Interviewer: What is the starting design, and how does it sit on its target?

The target is a bacterial DUF2958 domain-containing protein: MTVNDLEVSTFQKRPCYRYIRTADKLPALGSGARVARVKLFDPCSGWTWYLAEYDPETRQAYGVVVGKETEQGYFDMGELVSHRSNGFGLPIERDLHWTPCPLSEIAGAS

The starting design is a 67-residue minibinder: SLYERLRRDTEKVYEELKKNGIKPSYEEFYRIVVKELAKYPEYMTEEGAEILTEVIREVAEEYGVGQ

Predicted complex (target, then binder):
């Protein structure tokens, strides 16, 4: 884990994949940001997380969660980092070619 | 080796998508590969999962998937 990595996969002993980096420029919780700068997804389901704000101290993110329903709100990065799919046991994955876009375009949720 | 088999099969998924004119996003490619390779129980191990996460990233990067 490097100083520039804020959240990394724990799937492998040596992190090969970064979920959140300092360079992602995710604003602090409560700043009012509504741009999804990071997209994470479960490769074994339809669940997807779009991050607009993040607090490395509490490891809480704010954005949109797409699952059985689409909801805007807070979610815990500690849970995502530790998540493993049923069956294959795969971790949550970061969309490596995601272009930031407004949260309103993703779900319209409020 | 397990790595060579997983890489070859992941590349086959890419080549089939390309043959059919499909240009998936990174997320779409990842999910398709996982779905197809889960059909082989010999890949459904802790070692297989670890290798597959690396292989998919490598193949996507090499062939420009999602770009």
């Amino acid at each position: 884990m490097t100083v520039n990595d804020l959240e990394v996969s724990t799937f492998q002993k040596r992190p090969c994949y970064r979920y959140i980096r300092t360079a992602d420029k995710l604003p602090a919780l409560g700043s009012g940001a509504r741009v999804a700068r990071v997209k994470l997804f479960d490769p074994c389901s339809g669940w997807t997380w779009y991050l607009a704000e993040y607090d490395p101290e509490t490891r809480q993110a704010y954005g949109v969660v797409v699952g059985k329903e689409t909801e805007q709100g807070y979610f815990d990065m500690g849970e995502l980092v530790s998540h493993r799919s049923n069956g294959f046991g795969l971790p949550i994955e970061r969309d490596l070619h995601w272009t930031p876009c407004p949260l309103s375009e993703i779900a319209g949720a409020s | 080796s397990l790595y060579e088999r997983l890489r070859r099969d992941t590349e086959k998924v890419y080549e089939e998508l390309k043959k059919n004119g499909i240009k998936p996003s990174y997320e779409e490619f990842y999910r398709i590969v996982v779905k197809e390779l889960a059909k082989y129980p010999e890949y459904m191990t802790e070692e297989g999962a670890e290798i597959l996460t690396e292989v998919i990233r490598e193949v996507a990067e090499e062939y420009g998937v999602g770009q």

Designer: All structures and binding effects here are computed, not measured. On binder helix 2, Y26, E27, Y30 and R31 gather around target F41, with R31 hydrogen-bonding to the backbone of the adjoining target loop. Binder V34, A38, M44, A49 and L52 surround target F88, and helix 3 also reaches target F11 and Q12.

Interviewer: Binder R57, on helix 3, rests against target L96. Would you expect R57L to loosen the hold?

Designer: No, it is predicted to tighten it, so this mutant becomes the incumbent, the design that further substitutions build on. Leucine only grazes target L96, while binder T53 gains a hydrogen bond to target Y17. Removing a positive charge near target R14 may be what helps.

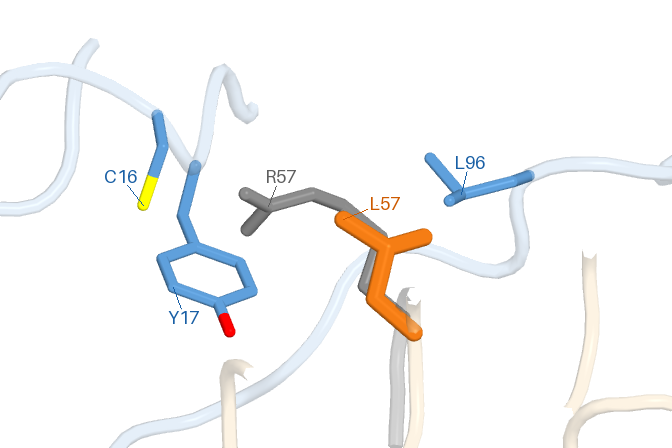
R57L is shown with the old side chain gray, the new one orange, and target C16, Y17 and L96 blue. Dashes in these pictures mark polar contacts in a single prediction; the text goes by what most predictions agree on, which may be fewer bonds.

Interviewer: Binder Y30 touches target F41, P43 and E93, while binder T53 meets target F11 and Y17. Is Y30K with T53I an improvement or a regression?

Designer: A large predicted regression, with no reliable placement of the binder. Losing the aromatic ring against target F41 is a plausible cause, but the two substitutions aren't separated.

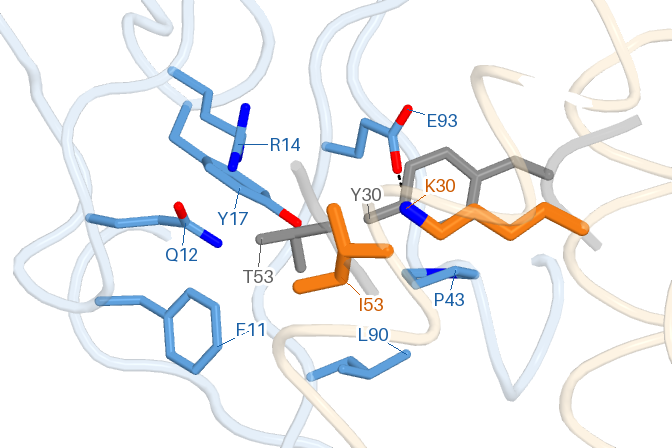
Y30K and T53I are shown with target F11, Y17, P43 and E93.

Interviewer: On helix 3, binder E54 forms a salt bridge with target R14. In the binder's tail, G66 grazes target H97 and Q67 lies against it. Does combining E54F, G66N and Q67G favour binding?

Designer: The prediction favours it, and all three enter the incumbent. F54 lies against target Q12 and R14, while the tail keeps only faint contact. The ring may usefully cover those long side chains, though the tail changes could also contribute.

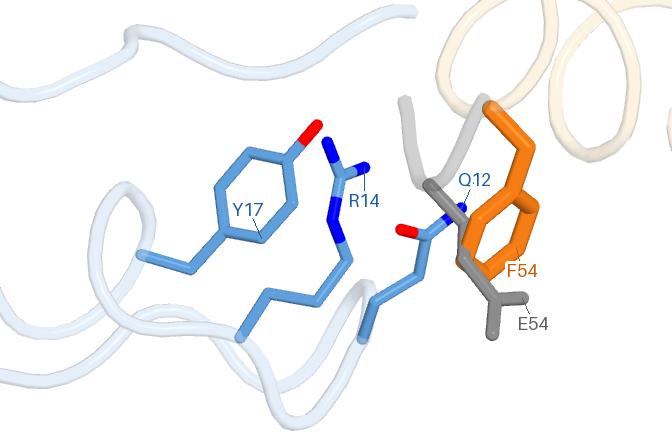
E54F is shown with target Q12, R14 and Y17.

Interviewer: Binder A38 now skims target F88, F54 covers target Q12 and R14, and L57 just reaches that arginine. Does the A38S, F54E, L57R mutant gain or lose affinity?

Designer: It loses a great deal of predicted affinity. Yet S38 contacts target F88, and E54 and R57 form salt bridges with target R14 and E93 respectively. Perhaps those pairings don't repay the cost of stripping water from the charges.

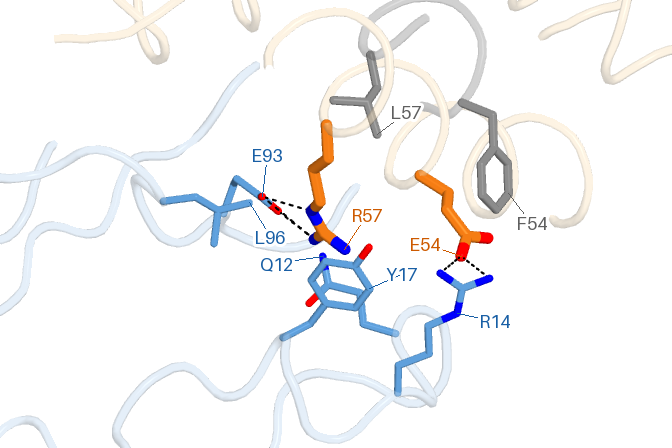
L57R and F54E are shown with target R14, Y17, E93 and L96.

Interviewer: Does L57R alone, replacing that light touch on target R14, make the incumbent a weaker binder?

Designer: Yes, far weaker in the prediction. Arginine settles against target Y17 and L96, so more contact is no guarantee of improvement. Both directions of this swap favour leucine, possibly because arginine brings a partly buried charge close to target R14.

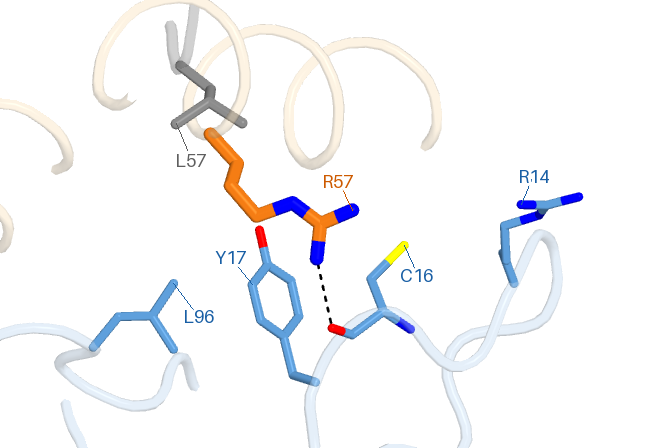
L57R is shown with target R14, C16, Y17 and L96.

Interviewer: Binder E27 pairs with target K39 and touches target F41, while binder E50 brushes target F11 and Q12. Does E27D with E50P weaken or strengthen the association?

Designer: It greatly weakens the modelled association. D27 keeps the salt bridge and, like glutamate, sits near the negative target D95. P50 contacts target F11. The contacts don't explain the drop, though both new residues are poorer helix formers than glutamate.

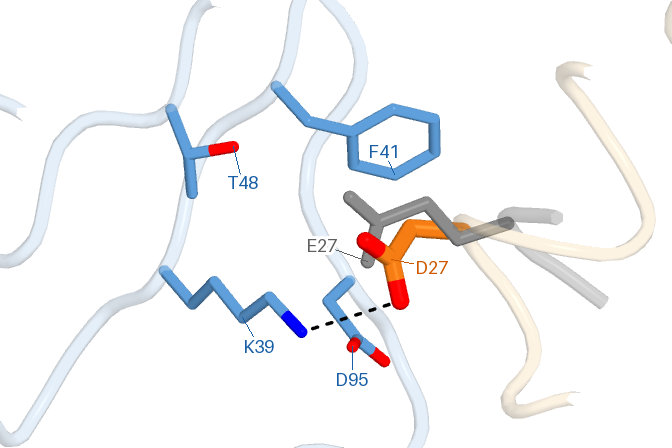
E27D is shown with target K39, F41, T48 and D95.

Interviewer: M44, in a binder loop, leans on target G87 and F88. Would you expect M44N to loosen the hold?

Designer: Yes, the computed hold loosens. Asparagine hardly reaches either residue, suggesting that this spot suits a longer, nonpolar side chain.

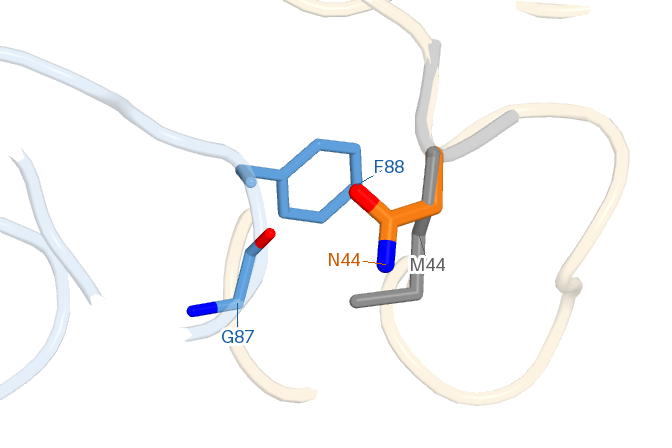
M44N is shown with target G87 and F88.

Interviewer: Binder T53 touches target F11 and hydrogen-bonds to target Q12 and R14, the pair that binder F54 covers. Is T53I with F54E an improvement or a regression?

Designer: A large regression in predicted binding. I53 reaches target F11, R14, Y17, L90 and P91, but its side chain cannot hydrogen-bond. E54 touches only target R14. Losing the hydroxyl, the ring or both could be responsible.

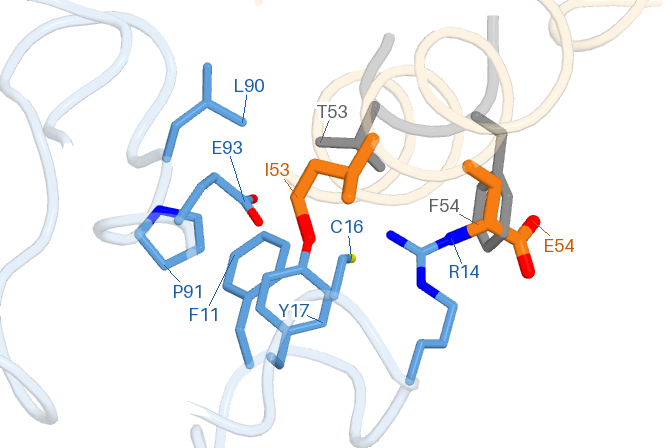
T53I and F54E are shown with target F11, R14, Y17, L90 and P91.

Interviewer: Binder Y43, A49 and L52 all touch target F88, and A49 also meets target L90. Do Y43M, A49G and L52F together favour binding or disfavour it?

Designer: They strongly disfavour it in the prediction, leaving no dependable bound arrangement. Glycine may destabilise helix 3, and phenylalanine may crowd target F88.

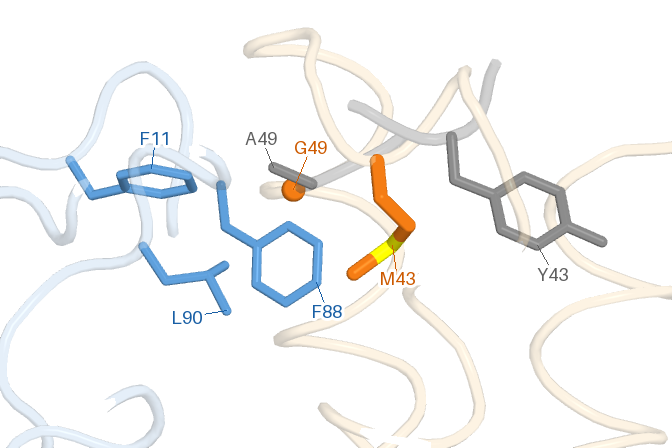
A49G and Y43M are shown with target F11, F88 and L90.

Interviewer: Binder Y26 grazes target E93, and L52 meets target F88. Binder R31 hydrogen-bonds to target T48 and the backbone of target D42, S45 and W47. Does the Y26N, R31Q, L52I mutant gain or lose affinity?

Designer: Its expected affinity falls steeply, and its position on the target becomes uncertain. Glutamine probably cannot reproduce arginine's network of bonds, although the other substitutions may share the blame.

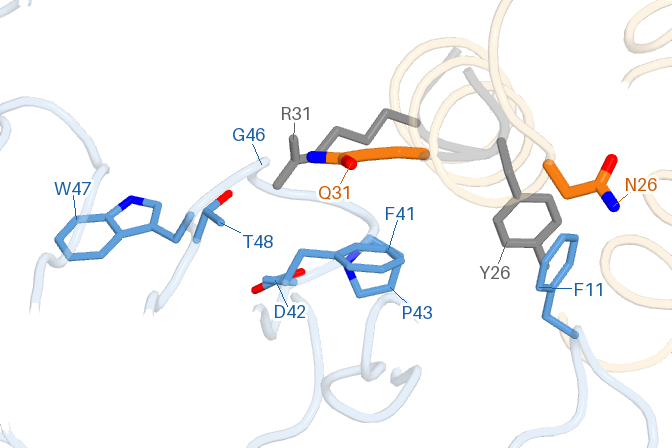
R31Q and Y26N are shown with target F41, D42, W47 and T48.

Interviewer: Binder Y43 and L52 flank target F88, and F54 lies over target Q12 and R14. Do Y43K, L52M and F54Q weaken the binder?

Designer: Yes, it is predicted to bind far more weakly. K43 has no lasting contact, M52 shifts to target L90, and Q54 keeps only target R14. Binder A49 also leaves target F88, so uncovering that ring may be part of the cost.

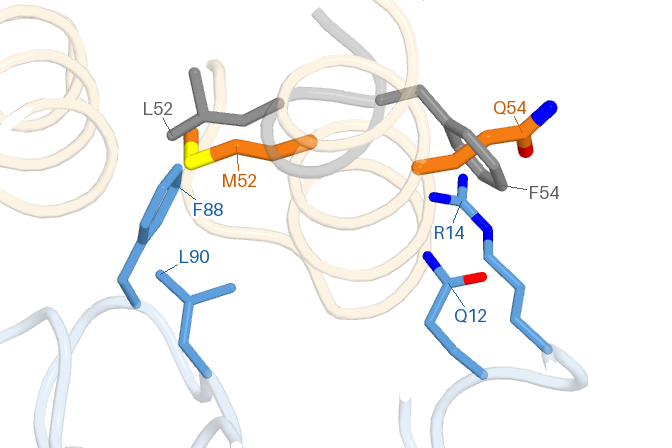
F54Q and L52M are shown with target Q12, R14, F88 and L90.

Interviewer: Binder E27 pairs with target K39, L52 touches target F88, and G67 skims target D95 and H97. Do E27L, L52N and G67A weaken or strengthen the association?

Designer: They sharply weaken the computed association, and no trustworthy complex emerges. A polar asparagine beside target F88 is one suspect, but it isn't tested alone.

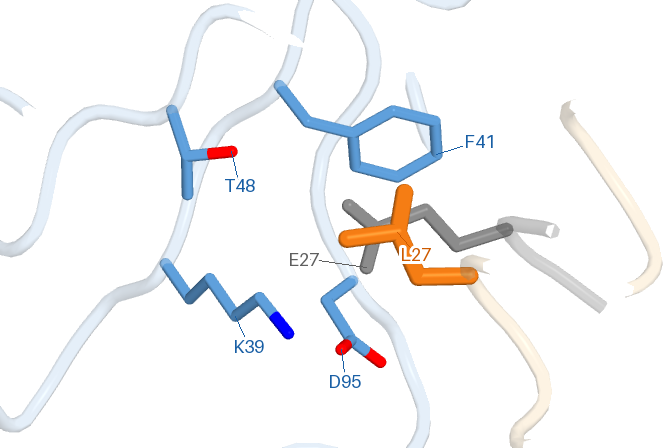
E27L is shown with target K39, F41, T48 and D95.

Interviewer: Binder L37, on helix 2, just reaches target F88, while L52 rests on it. Would you expect L37M with L52M to loosen the hold?

Designer: Yes, the predicted hold is much looser. Both methionines contact target F88, so the local contacts offer little explanation. Their flexibility may carry a cost, and binder F54 also loses contact with target Q12.

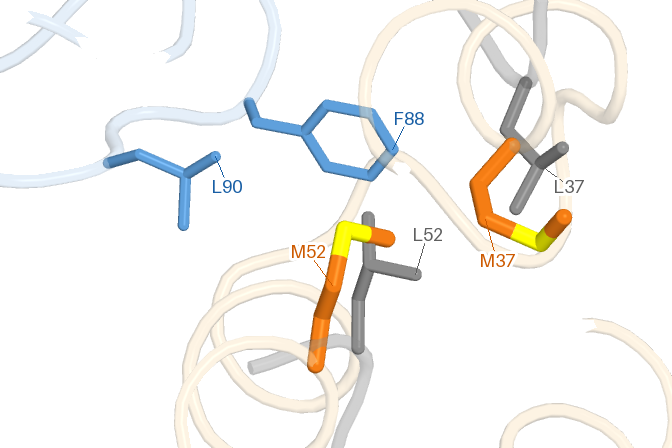
L52M and L37M are shown with target F88 and L90.

Interviewer: Binder E27 bridges to target K39 but sits near target D95. Binder Y30 touches target F41 and P43 and hydrogen-bonds to target E93. Is E27P with Y30W an improvement or a regression?

Designer: A predicted improvement, and both join the incumbent. P27 contacts target F41 and D95, and W30 covers target F41, P43 and E93. The salt bridge and hydrogen bond disappear, while binder Y26 gains target D95 and L96. A broader ring, relief of charge repulsion or both may outweigh the lost bonds.

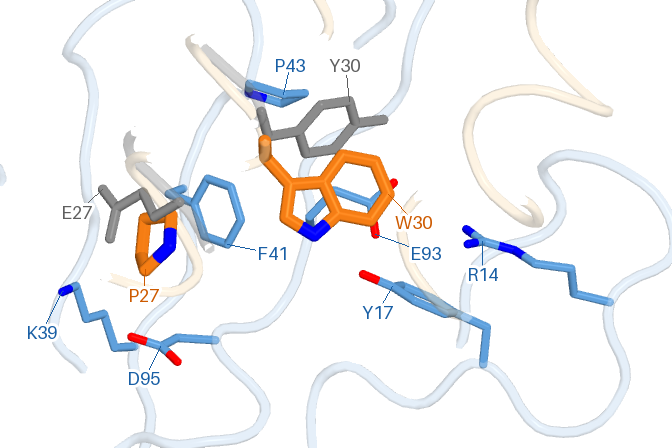
Y30W and E27P are shown with target K39, F41, P43, E93 and D95.

Interviewer: Binder V34 sits against target F88 and L90, and T53 against target F11. Does V34M with T53L favour binding or disfavour it?

Designer: The prediction heavily disfavours it. M34 adds target P43 and C44, and L53 adds target R14 and L90, but binder M44 and L57 each lose a contact. The bulkier side chains may disturb the surrounding fit.

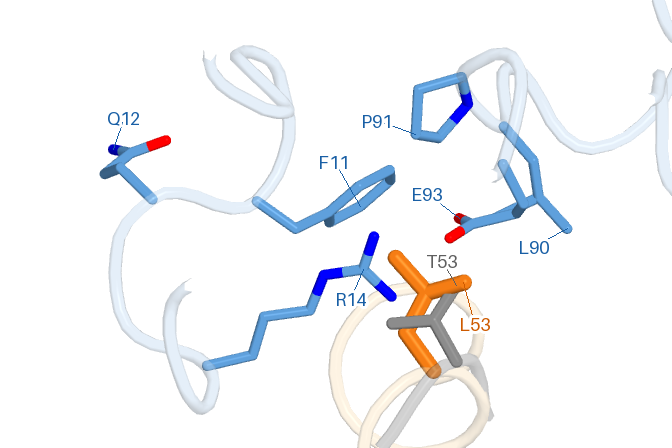
T53L is shown with target F11, Q12, R14 and L90.

Interviewer: Binder Y26 touches target F41 and D95 through H97, R31 grips the target loop from D42 to W47, and E50 meets target F11 and Q12. Does the Y26A, R31L, E50D mutant gain or lose affinity?

Designer: It loses much of its modelled affinity. A26 makes no stable contact, L31 touches only target C44, and D50 keeps only target Q12. Losing arginine's hydrogen bonds and tyrosine's packing probably matters, though their shares are unknown.

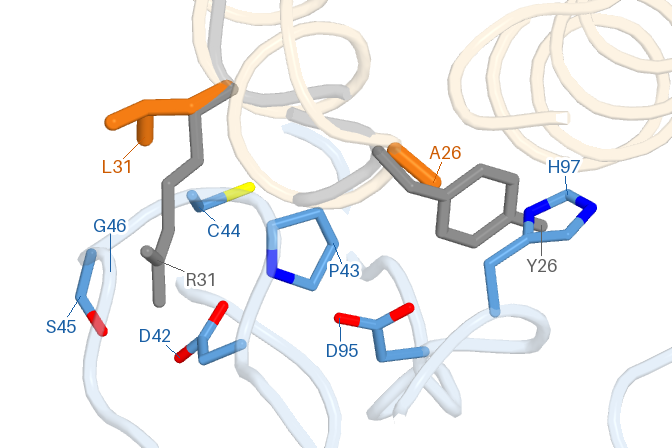
R31L and Y26A are shown with target D42, C44, S45, D95 and H97.

Interviewer: Binder A38 rests on target F88. Does A38S alone weaken or strengthen the association?

Designer: Neither, it seems: predicted binding is about the same, and the incumbent keeps alanine. Serine still touches target F88, presumably because it is similarly small.

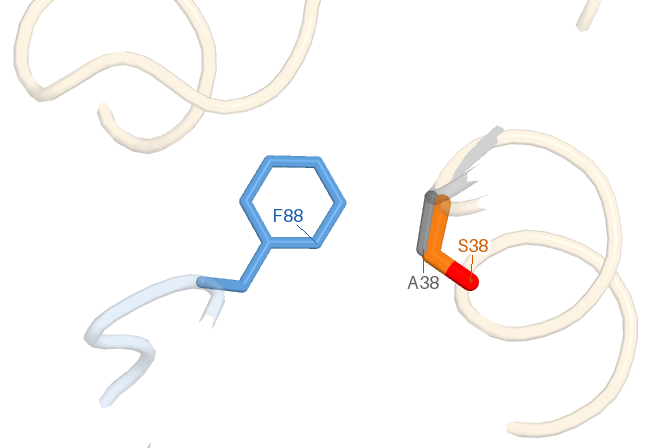
A38S is shown with target F88.

Interviewer: Which design comes out best overall?

Designer: The one carrying E27P, Y30W, E54F, R57L, G66N and Q67G. It is predicted to bind far better than the start, with a confidently modelled interface.

Its sequence is: SLYERLRRDTEKVYEELKKNGIKPSYPEFWRIVVKELAKYPEYMTEEGAEILTFVILEVAEEYGVNG

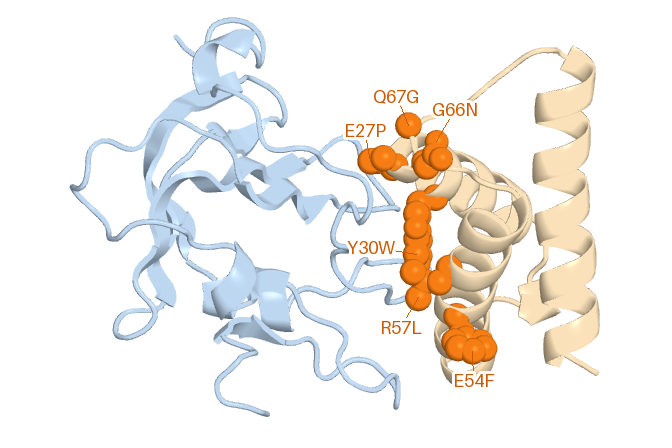
The final complex is shown with the target pale blue, the binder pale orange, and side chains that differ from the start as orange spheres.

Interviewer: What does this target want from a binder?

Designer: The predictions favour aromatic binder residues at 26 and 30 around target F41, with W30 and P27 supported as a pair, and R31 bonding to the target's loop backbone. Around target F88, they favour nonpolar cover from binder V34, M44, A49 and L52, with alanine or serine at 38. Facing target F11, Q12 and R14, they favour keeping binder E50 and T53, alongside an aromatic F54 and an uncharged L57.

The clearest things to avoid are arginine at binder position 57 and asparagine at 44, each tested alone. Every mutant replacing binder R31, L52 or T53 also fares far worse, though always with other substitutions present. Extra salt bridges and bulk don't reliably help predicted binding here; nonpolar side chains that fit, with the backbone hydrogen bonds preserved, appear to matter more.